The target is HypA from Pseudomonadota, a metallochaperone that helps deliver nickel to maturing hydrogenases.

Target sequence: MHEQHLMQDVMRQIESVASREQAGEILRVRVWLGALSHFSAASFTEHFRRLAAGSCMQNASLELTKSEDIHHPDAQGVIIESIDVSPPVAGREDTKMTCSRSREC

Its site combines helical surface with neighbouring loops. The binder is a nanobody of 119 residues, with the recognition loops CDR1, CDR2 and CDR3. Each chain is numbered sequentially, without an antibody numbering scheme.

Starting design: QVQLQESGGGLVQAGGSLRLSCAASGITLSSYAAAWYRQTPGKQRERIAIIGRFGATNYVDSVKGRFTISRDDAKNTMYLQMNSLIPEDTAVYYCNLYRYSNDGNEDFWGRGTQVTVSS

Modelled complex:
Amino acid sequence: MHEQHLMQDVMRQIESVASREQAGEILRVRVWLGALSHFSAASFTEHFRRLAAGSCMQNASLELTKSEDIHHPDAQGVIIESIDVSPPVAGREDTKMTCSRSREC
Amino acid sequence: QVQLQESGGGLVQAGGSLRLSCAASGITLSSYAAAWYRQTPGKQRERIAIIGRFGATNYVDSVKGRFTISRDDAKNTMYLQMNSLIPEDTAVYYCNLYRYSNDGNEDFWGRGTQVTVSS
């Protein structure tokens, strides 16, 4: 399913940030939803919460923006705008990470 | 009862390759992040590669481009492909599975396998 593929990509991108920063947990994820992505804010939230269970994303706050611009170059996809992380449980290191595009993180 | 079984270690000439395997039993690998660590005498154990539940990978700089972590959740096994080995890669290699929880992390370790790279 296209929605499952997009969600897996989103979750993988967040994981990449967490492992690179050695984060203990994800605090906040901001996501832009393309007009043609087939996600509503509600449906994206439902999928995210189901997949995040048992992971470092389990308690993350989720901030979503749904675009109405069907002509946007990324209208069919989603964009992670930023990810806020905490330091590892064994250490103390506050880290904030902003990704302009998921593939560059 | 959780058990992690490493295999594939041994002696290899510099420039050679090895493939380490870590077979899991008593748990479902797909529920865990998986990692490889290594330790040399007198030094702290170092995480060298990690692969998340959703396939994200990360490596320390000293192994980037030479080592590749992978997982096969259907076989409940993870791997480390080690290419272009150098004597500095000589260490005991450990597989590790972990899962985050607010009540405490689940953290499982293998017994380790020796890798020795001769010059």
């Amino acid at each position: 399913m296209h929605e499952q593929h997009l969600m897996q990509d989103v979750m993988r991108q967040i994981e990449s940030v967490a492992s690179r920063e050695q984060a203990g947990e994800i605090l906040r994820v901001r996501v832009w939803l393309g007009a043609l992505s087939h996600f509503s804010a509600a449906s994206f939230t439902e999928h995210f919460r189901r997949l995040a269970a048992g992971s470092c994303m389990q308690n993350a706050s989720l901030e979503l923006t749904k675009s109405e611009d069907i002509h946007h170059p990324d209208a069919q996809g989603v964009i992670i705008e930023s990810i806020d992380v905490s330091p590892p449980v064994a250490g103390r290191e506050d880290t904030k990470m902003t990704c302009s595009r998921s593939r560059e993180c | 009862q959780v058990q992690l079984q490493e295999s594939g270690g041994g002696l290899v000439q510099a420039g050679g390759s090895l493939r380490l395997s870590c077979a899991a039993s008593g748990i479902t690998l797909s529920s865990y992040a998986a990692a490889w660590y290594r330790q040399t005498p007198g030094k702290q154990r170092e995480r060298i590669a990690i692969i998340g539940r959703f396939g994200a990978t990360n490596y320390v700089d000293s192994v980037k481009g030479r080592f590749t972590i992978s997982r096969d959740d259907a076989k409940n096994t993870m791997y480390l492909q080690m290419n272009s080995l150098i004597p500095e890669d000589t260490a005991v290699y450990y597989c590790n599975l972990y899962r985050y929880s607010n009540d405490g992390n689940e953290d499982f370790w293998g017994r380790g396998t020796q890798v020795t790279v001769s010059s």

Nothing here rests on experiment; every structure and outcome is a computed prediction.

At the start, the binder's CDR2 hydrogen-bonds through its backbone to target Glu15, and its Phe54 lies against target Met11, Arg12, Glu15, Leu51 and Met57. CDR3 meets the target's loop from Gly54 to Asn59, while framework Arg47 bonds to the backbone of target Ser19. Each variant is made from, and compared with, the best design so far. Substitutions are always in the binder.

Does Arg53→Lys in CDR2 impair binding to the target?

Prediction: No, it improves binding. Like arginine, lysine bonds through its backbone to target Glu15 and through its side chain to the backbone of target Ala53. The pose shifts, but these unchanged contacts do not explain the gain. Lys53 is carried forward.

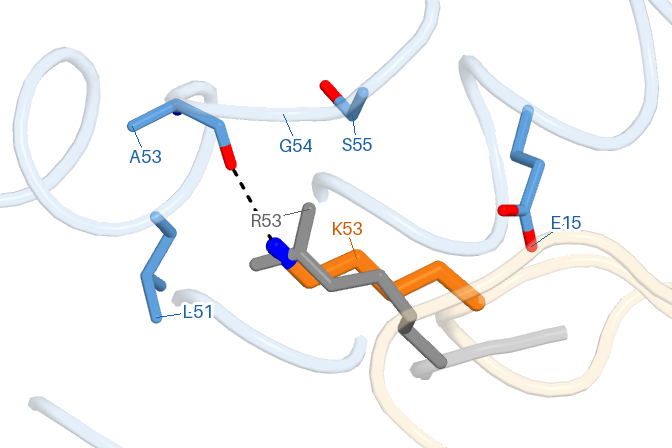
Arg53→Lys near target Glu15 and Ala53, with the old side chain gray, the new one orange and target residues blue. Each close-up shows one of several predicted models, with close polar atoms joined by dashes; some don't hold up in repeat predictions, and the text doesn't count them.

How would Tyr98→Arg and Asn105→Pro in CDR3 change the binder's engagement with the target?

Prediction: They strengthen it greatly. Neither old residue has a steady contact, and the new ones only graze the target, Arg98 at Ala23 and Gly24, Pro105 at Gly24 and Glu25. In the shifted pose, binder Arg47 bonds to target Ser19 and rests against Gln22, and binder Ser101 gains a backbone bond to target Asn59. The benefit may lie in loop shape, though neither substitution can be credited alone. Both are kept.

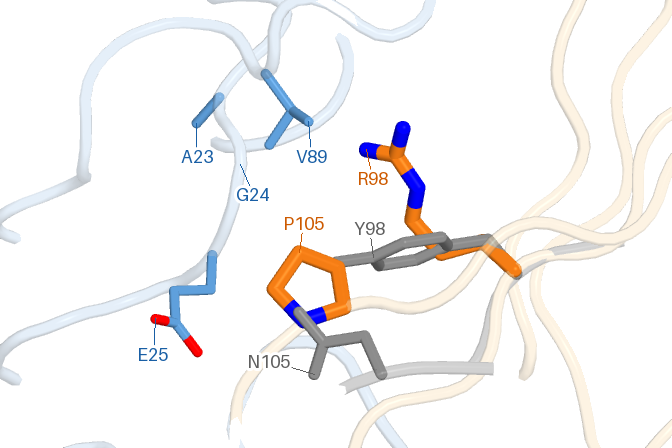
Tyr98→Arg and Asn105→Pro near target Ala23, Gly24 and Glu25, with the old binder laid onto the new pose.

Are Ala56→Gly and Asn58→Ala in CDR2 tolerated without loss of affinity?

Prediction: No, affinity falls. Gly56 keeps the backbone bond to target Glu15 but lacks the methyl group that sat against Glu15 and Ser16. Ala58 still meets target Ser19 and adds Arg20. The missing methyl is a plausible cause, and the pair is dropped.

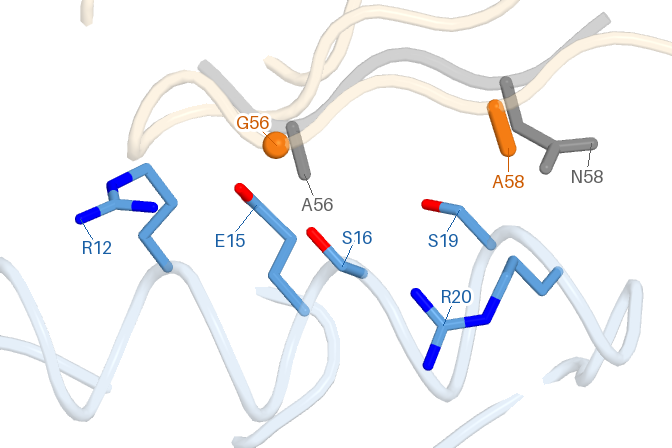
Ala56→Gly and Asn58→Ala beside target Glu15, Ser16, Ser19 and Arg20.

Do Phe54→Ile and Gly55→Arg in CDR2 impair binding?

Prediction: Yes, severely, and the variant cannot be placed on the target with confidence. Both original residues bond to target Glu15 through the backbone, and the phenyl ring covers a patch including target Met11, Leu51 and Met57. Isoleucine may be too short to cover it, although the arginine could also contribute.

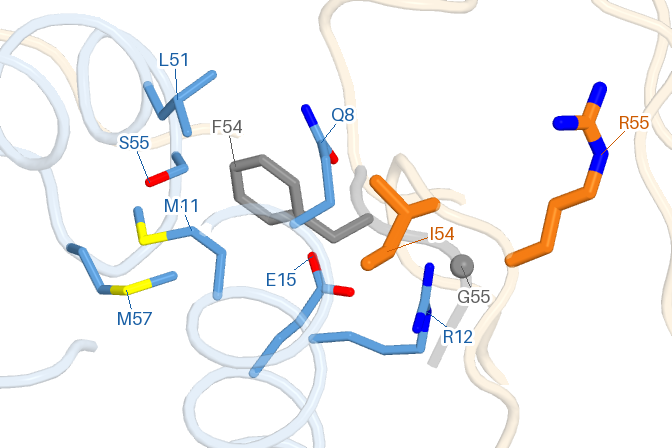
Phe54→Ile and Gly55→Arg laid onto the earlier pose, near target Met11, Glu15, Leu51 and Met57.

How would Pro105→Asp in CDR3 change engagement?

Prediction: It weakens engagement greatly. Proline only brushes target Gly24 and Glu25, and aspartate has no lasting contact. Yet the pose moves, binder Arg47 loses target Ser19 and Gln22, and binder Phe54 loses target Ser55. Such distant effects suggest that proline's rigid ring holds the loop in a useful shape.

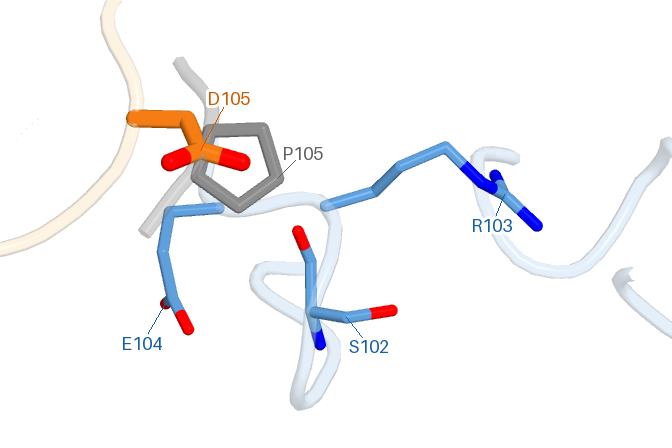
Pro105→Asp near target Ser102, Arg103 and Glu104, with the old binder laid onto the new pose.

Are Gly52→Tyr in CDR2 and Arg98→Leu in CDR3 tolerated without loss of affinity?

Prediction: No, affinity declines. Tyr52 presses against target Glu15 and Ser19, where glycine hardly reached Glu15. Leu98 skims target Gly54 instead of Ala23 and Gly24. The shifted binder gains contacts with target Gln8, Leu51 and Gly54, but its Arg47 loses target Ser19 and Gln22. Added contact need not mean a better fit.

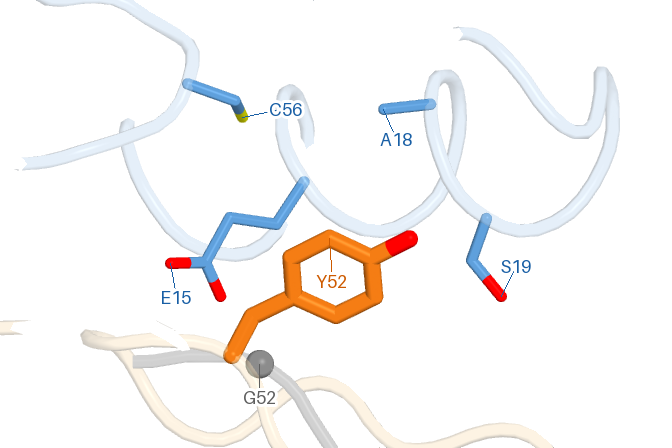
Gly52→Tyr beside target Glu15, Ala18 and Ser19.

Do Gly52→Leu in CDR2 and Arg99→Ser in CDR3 impair binding?

Prediction: Yes, binding is impaired. Leu52 also lies against target Glu15 and Ser19, while position 99 stays at the fringe of target Gly54. The pose shifts, and despite some new contacts, binder Phe54 loses target Ser55 and binder Tyr100 loses target Gln58. Bulk at 52 may displace the binder, but it again comes with a second substitution.

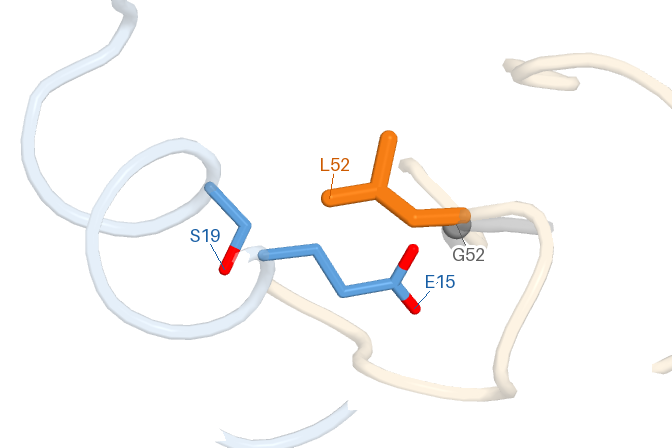
Gly52→Leu beside target Glu15 and Ser19.

How would Phe54→Asn and Ala56→His in CDR2 change engagement?

Prediction: They weaken it greatly, leaving no reliable pose. A small polar amide replaces the ring on the target's largely hydrophobic patch, and a ring replaces the methyl tucked against target Glu15 and Ser16. Either mismatch could be responsible.

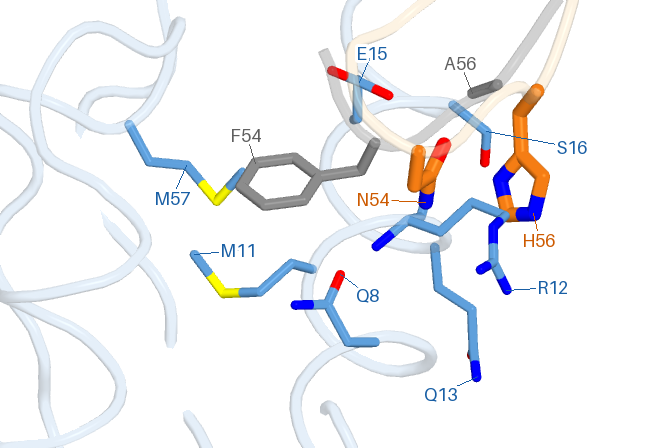
Phe54→Asn and Ala56→His laid onto the earlier pose, near target Met11, Arg12, Glu15 and Ser16.

Is Ala56→Lys in CDR2 tolerated without loss of affinity?

Prediction: No, affinity drops sharply. Lysine lies along target Arg12 and Ser16, the pose shifts, and binder positions 55 and 56 both lose their backbone bonds to target Glu15. Although its charge might seem to suit that glutamate, the long side chain probably pushes the loop away from it.

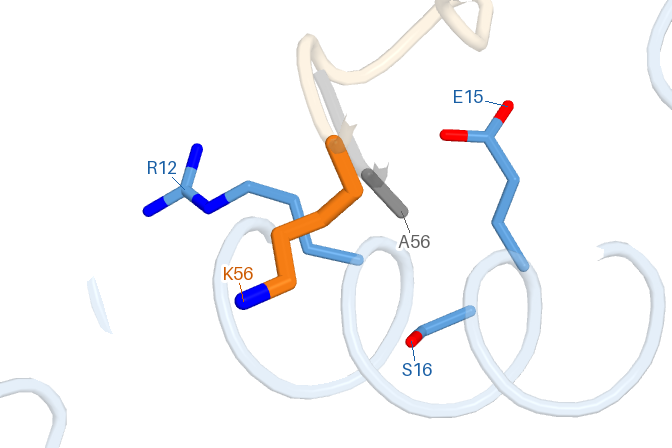
Ala56→Lys beside target Arg12, Glu15 and Ser16.

Do Tyr100→Phe and Asn102→Lys in CDR3 impair binding?

Prediction: No; binding stays about the same. Phe100 loses the hydroxyl's bond to the backbone of target Gly24 but retains the packing on target Glu25, Gly54, Ser55, Cys56 and Gln58, and the backbone bond with Gly54. Lys102 gives up a hydrogen bond to target Gln58. The ring seems more important than either side-chain bond. With no gain, the pair is not kept.

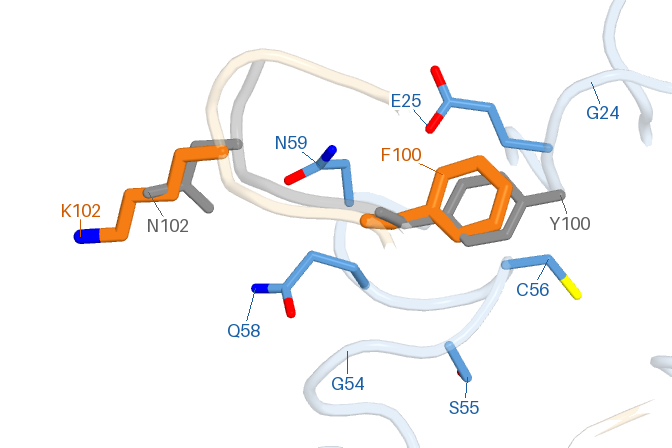
Tyr100→Phe and Asn102→Lys near target Gly24, Glu25, Gln58 and Asn59.

How would Asn58→Ala alone change engagement?

Prediction: It leaves engagement essentially unchanged. Alanine preserves this CDR2 contact with target Ser19 and adds Arg20, so the amide appears dispensable. That points to Ala56→Gly as the cause of the earlier paired loss. Asn58 stays.

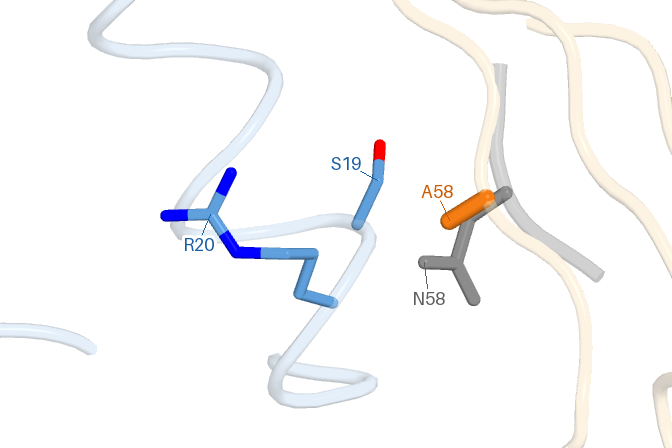
Asn58→Ala beside target Ser19 and Arg20.

Are Gly52→Arg and Lys53→Arg in CDR2 tolerated without loss of affinity?

Prediction: No, much affinity is lost. Arg52 meets target Glu15 and bonds to Ser19, while Arg53 keeps lysine's bonds and adds contact with target Ser55. As the pose shifts, binder Arg47 loses target Gln22, and binder Phe54 trades target Ser55 for Gln8. Crowding at 52 may add to the cost of undoing the earlier lysine substitution.

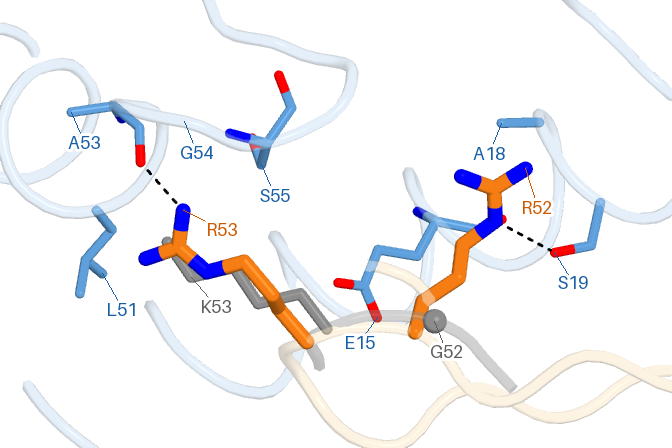
Gly52→Arg and Lys53→Arg near target Glu15, Ser19, Ala53 and Ser55.

Do Phe54→Thr in CDR2 and Ser101→Gly in CDR3 impair binding?

Prediction: Yes, drastically, and no trustworthy pose emerges. Threonine offers little surface for the patch around target Met11, Leu51 and Met57, and glycine may loosen the backbone that bonds to target Asn59. All three variants lacking Phe54 lose a dependable pose, which implicates the ring, though none isolates it.

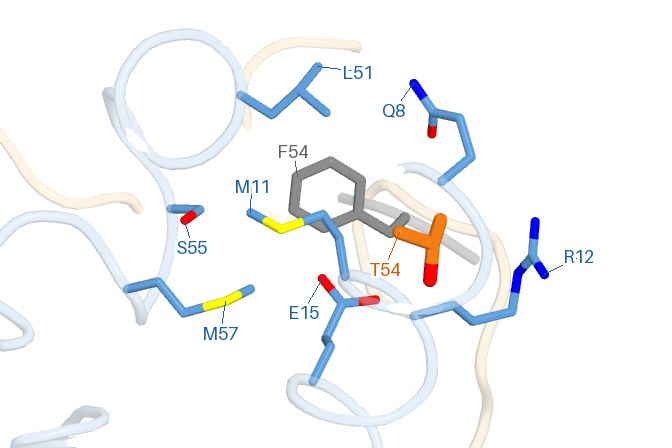
Phe54→Thr laid onto the earlier pose, near target Met11, Leu51 and Met57.

How would Ala33→Asn in CDR1 and Ser101→Asp in CDR3 change engagement?

Prediction: They strengthen it. Asn33 just reaches target Glu15, where alanine had no steady contact. Asp101 retains the backbone bond to target Asn59 and adds a salt bridge to target Arg92. In the new pose, binder Arg98 bonds to the backbone of target Val89, and the backbones of binder Asp103 and Gly104 bond to target Arg92. Charge pairing plausibly draws these loops together, though Asn33 may contribute. Both are carried forward.

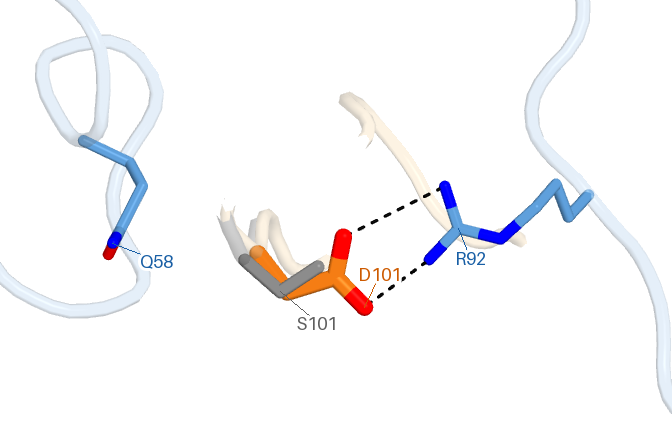
Ser101→Asp beside target Gln58 and Arg92.

Is Gly104→Ser in CDR3 tolerated without loss of affinity?

Prediction: No, affinity falls steeply. Glycine's backbone bond to target Arg92 disappears, and serine finds no stable partner. The pose shifts, costing contacts with target Ser19, Gln22 and Ser55. The loop may need a backbone conformation that only glycine adopts easily.

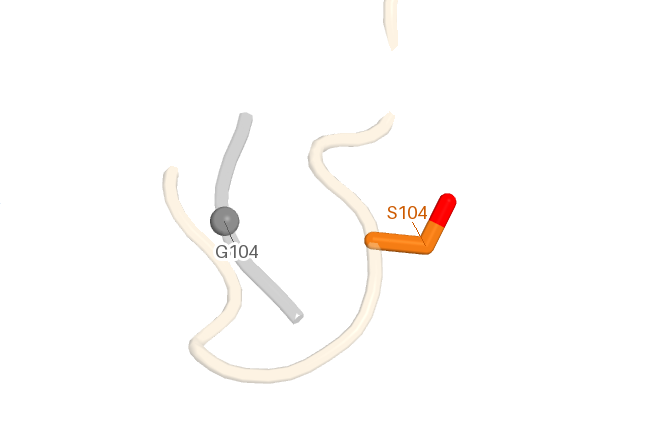
Gly104→Ser, with the old binder laid onto the new pose and no target residue close enough to draw.

Does Pro105→Gly in CDR3 impair binding?

Prediction: Yes, greatly. In the best design so far, proline rests on target Val89 and Gly91 and shares a backbone bond with Arg92. Glycine holds none of these, the pose moves, and binder Arg98 loses target Val89. As with aspartate, lost rigidity is a likely reason.

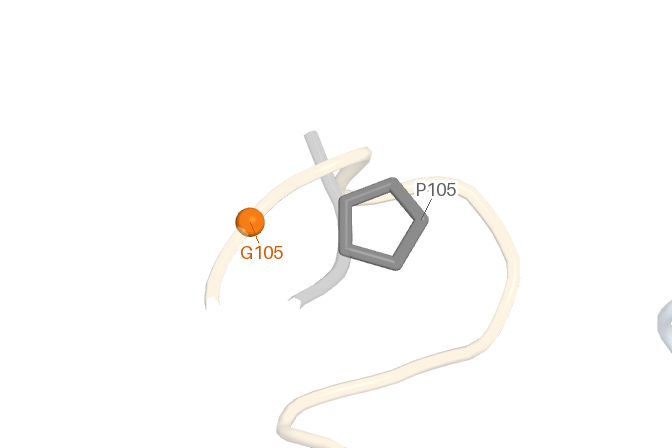
Pro105→Gly, with the old binder laid onto the new pose and no target residue close enough to draw.

How would Gly55→Tyr in CDR2 change engagement?

Prediction: It leaves engagement much as it is. The backbone bond to target Glu15 survives and the ring adds no contact. Binder Phe54 loses its backbone bond to target Arg12 and its contact with Ser55, at no apparent cost. The substitution is not adopted.

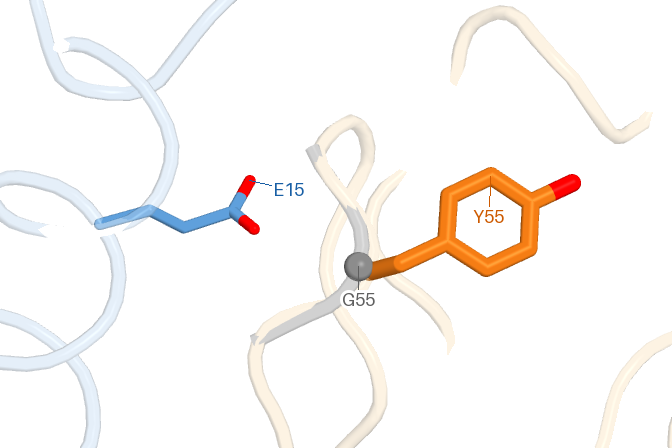
Gly55→Tyr beside target Glu15.

Is Gly55→Glu in CDR2 tolerated without loss of affinity?

Prediction: Yes, with affinity about the same. The backbone again bonds to target Glu15, despite the like charges, while binder Phe54 loses its bond to target Arg12. Position 55 seems to work through its backbone, making Phe54→Ile the likelier cause of the earlier loss with Gly55→Arg. Glycine stays.

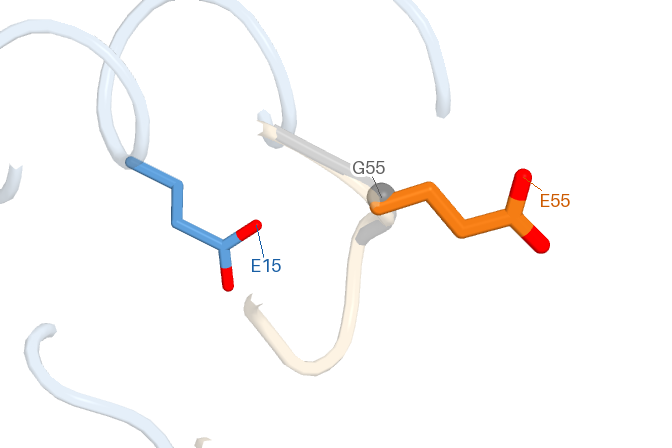
Gly55→Glu beside target Glu15.

Do Asp101→Tyr and Asp107→Thr in CDR3 impair binding?

Prediction: Yes, severely. Tyr101 loses the salt bridge to target Arg92 and the bond to Asn59, only grazing Gln58. Thr107 loses aspartate's bonds to the backbones of target Gly91 and Arg92. The pose shifts, and binder Trp109 meets target Met97 instead of the loop being held as before. Both carboxylates probably help secure that target loop, but their shares cannot be separated.

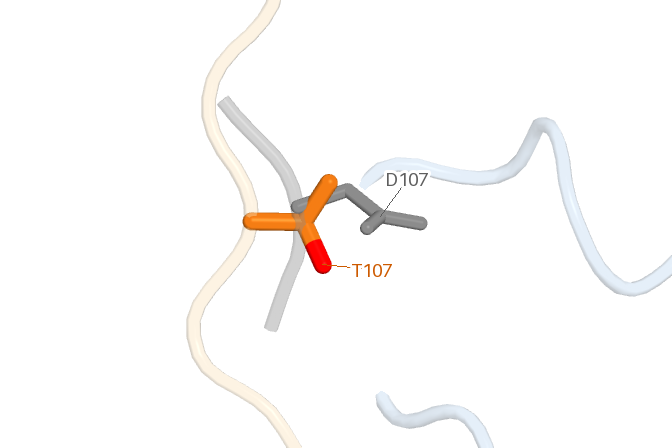
Asp107→Thr, with the old binder laid onto the new pose and no target residue close enough to draw.

The best design overall carries Ala33→Asn, Arg53→Lys, Tyr98→Arg, Ser101→Asp and Asn105→Pro. It is predicted to bind far better than the start, and its interface is modelled with confidence.

Final design: QVQLQESGGGLVQAGGSLRLSCAASGITLSSYNAAWYRQTPGKQRERIAIIGKFGATNYVDSVKGRFTISRDDAKNTMYLQMNSLIPEDTAVYYCNLRRYDNDGPEDFWGRGTQVTVSS

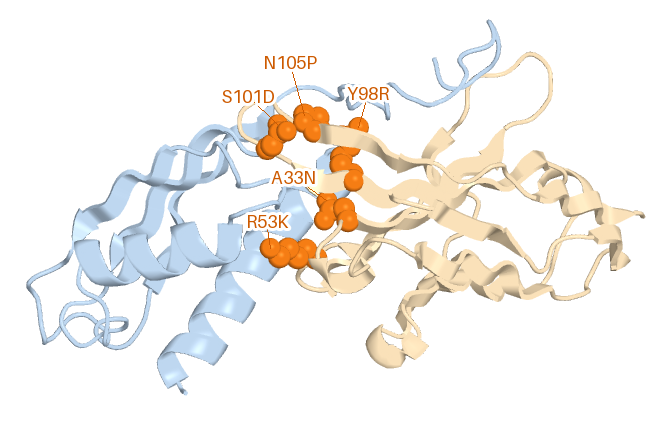
The whole final complex, with the target pale blue, the binder pale orange and side chains that differ from the start as orange spheres.

Against this target, the predictions favor a CDR2 whose backbone, from 53 to 56, bonds to target Glu15. They favor lysine over arginine at binder position 53, phenylalanine at 54 to cover target Met11, Leu51 and Met57, and a compact alanine at 56. Glycine looks safest at 52, although larger residues appear there only in pairs of substitutions. Binder positions 55 and 58 are more forgiving, and framework Arg47 supports the interface at target Ser19 and Gln22.

In CDR3, they favor an aromatic ring at 100 against the target's Gly54 to Gln58 stretch. Arg98, Asp101 and Asp107 suit the target loop from Val89 to Arg92, with Gly104 and Pro105 apparently setting the shape that meets it. The changes to avoid are removing the ring at 54, crowding 52 or 56, stripping the methyl from 56, removing both aspartates at 101 and 107, and replacing Gly104 or Pro105.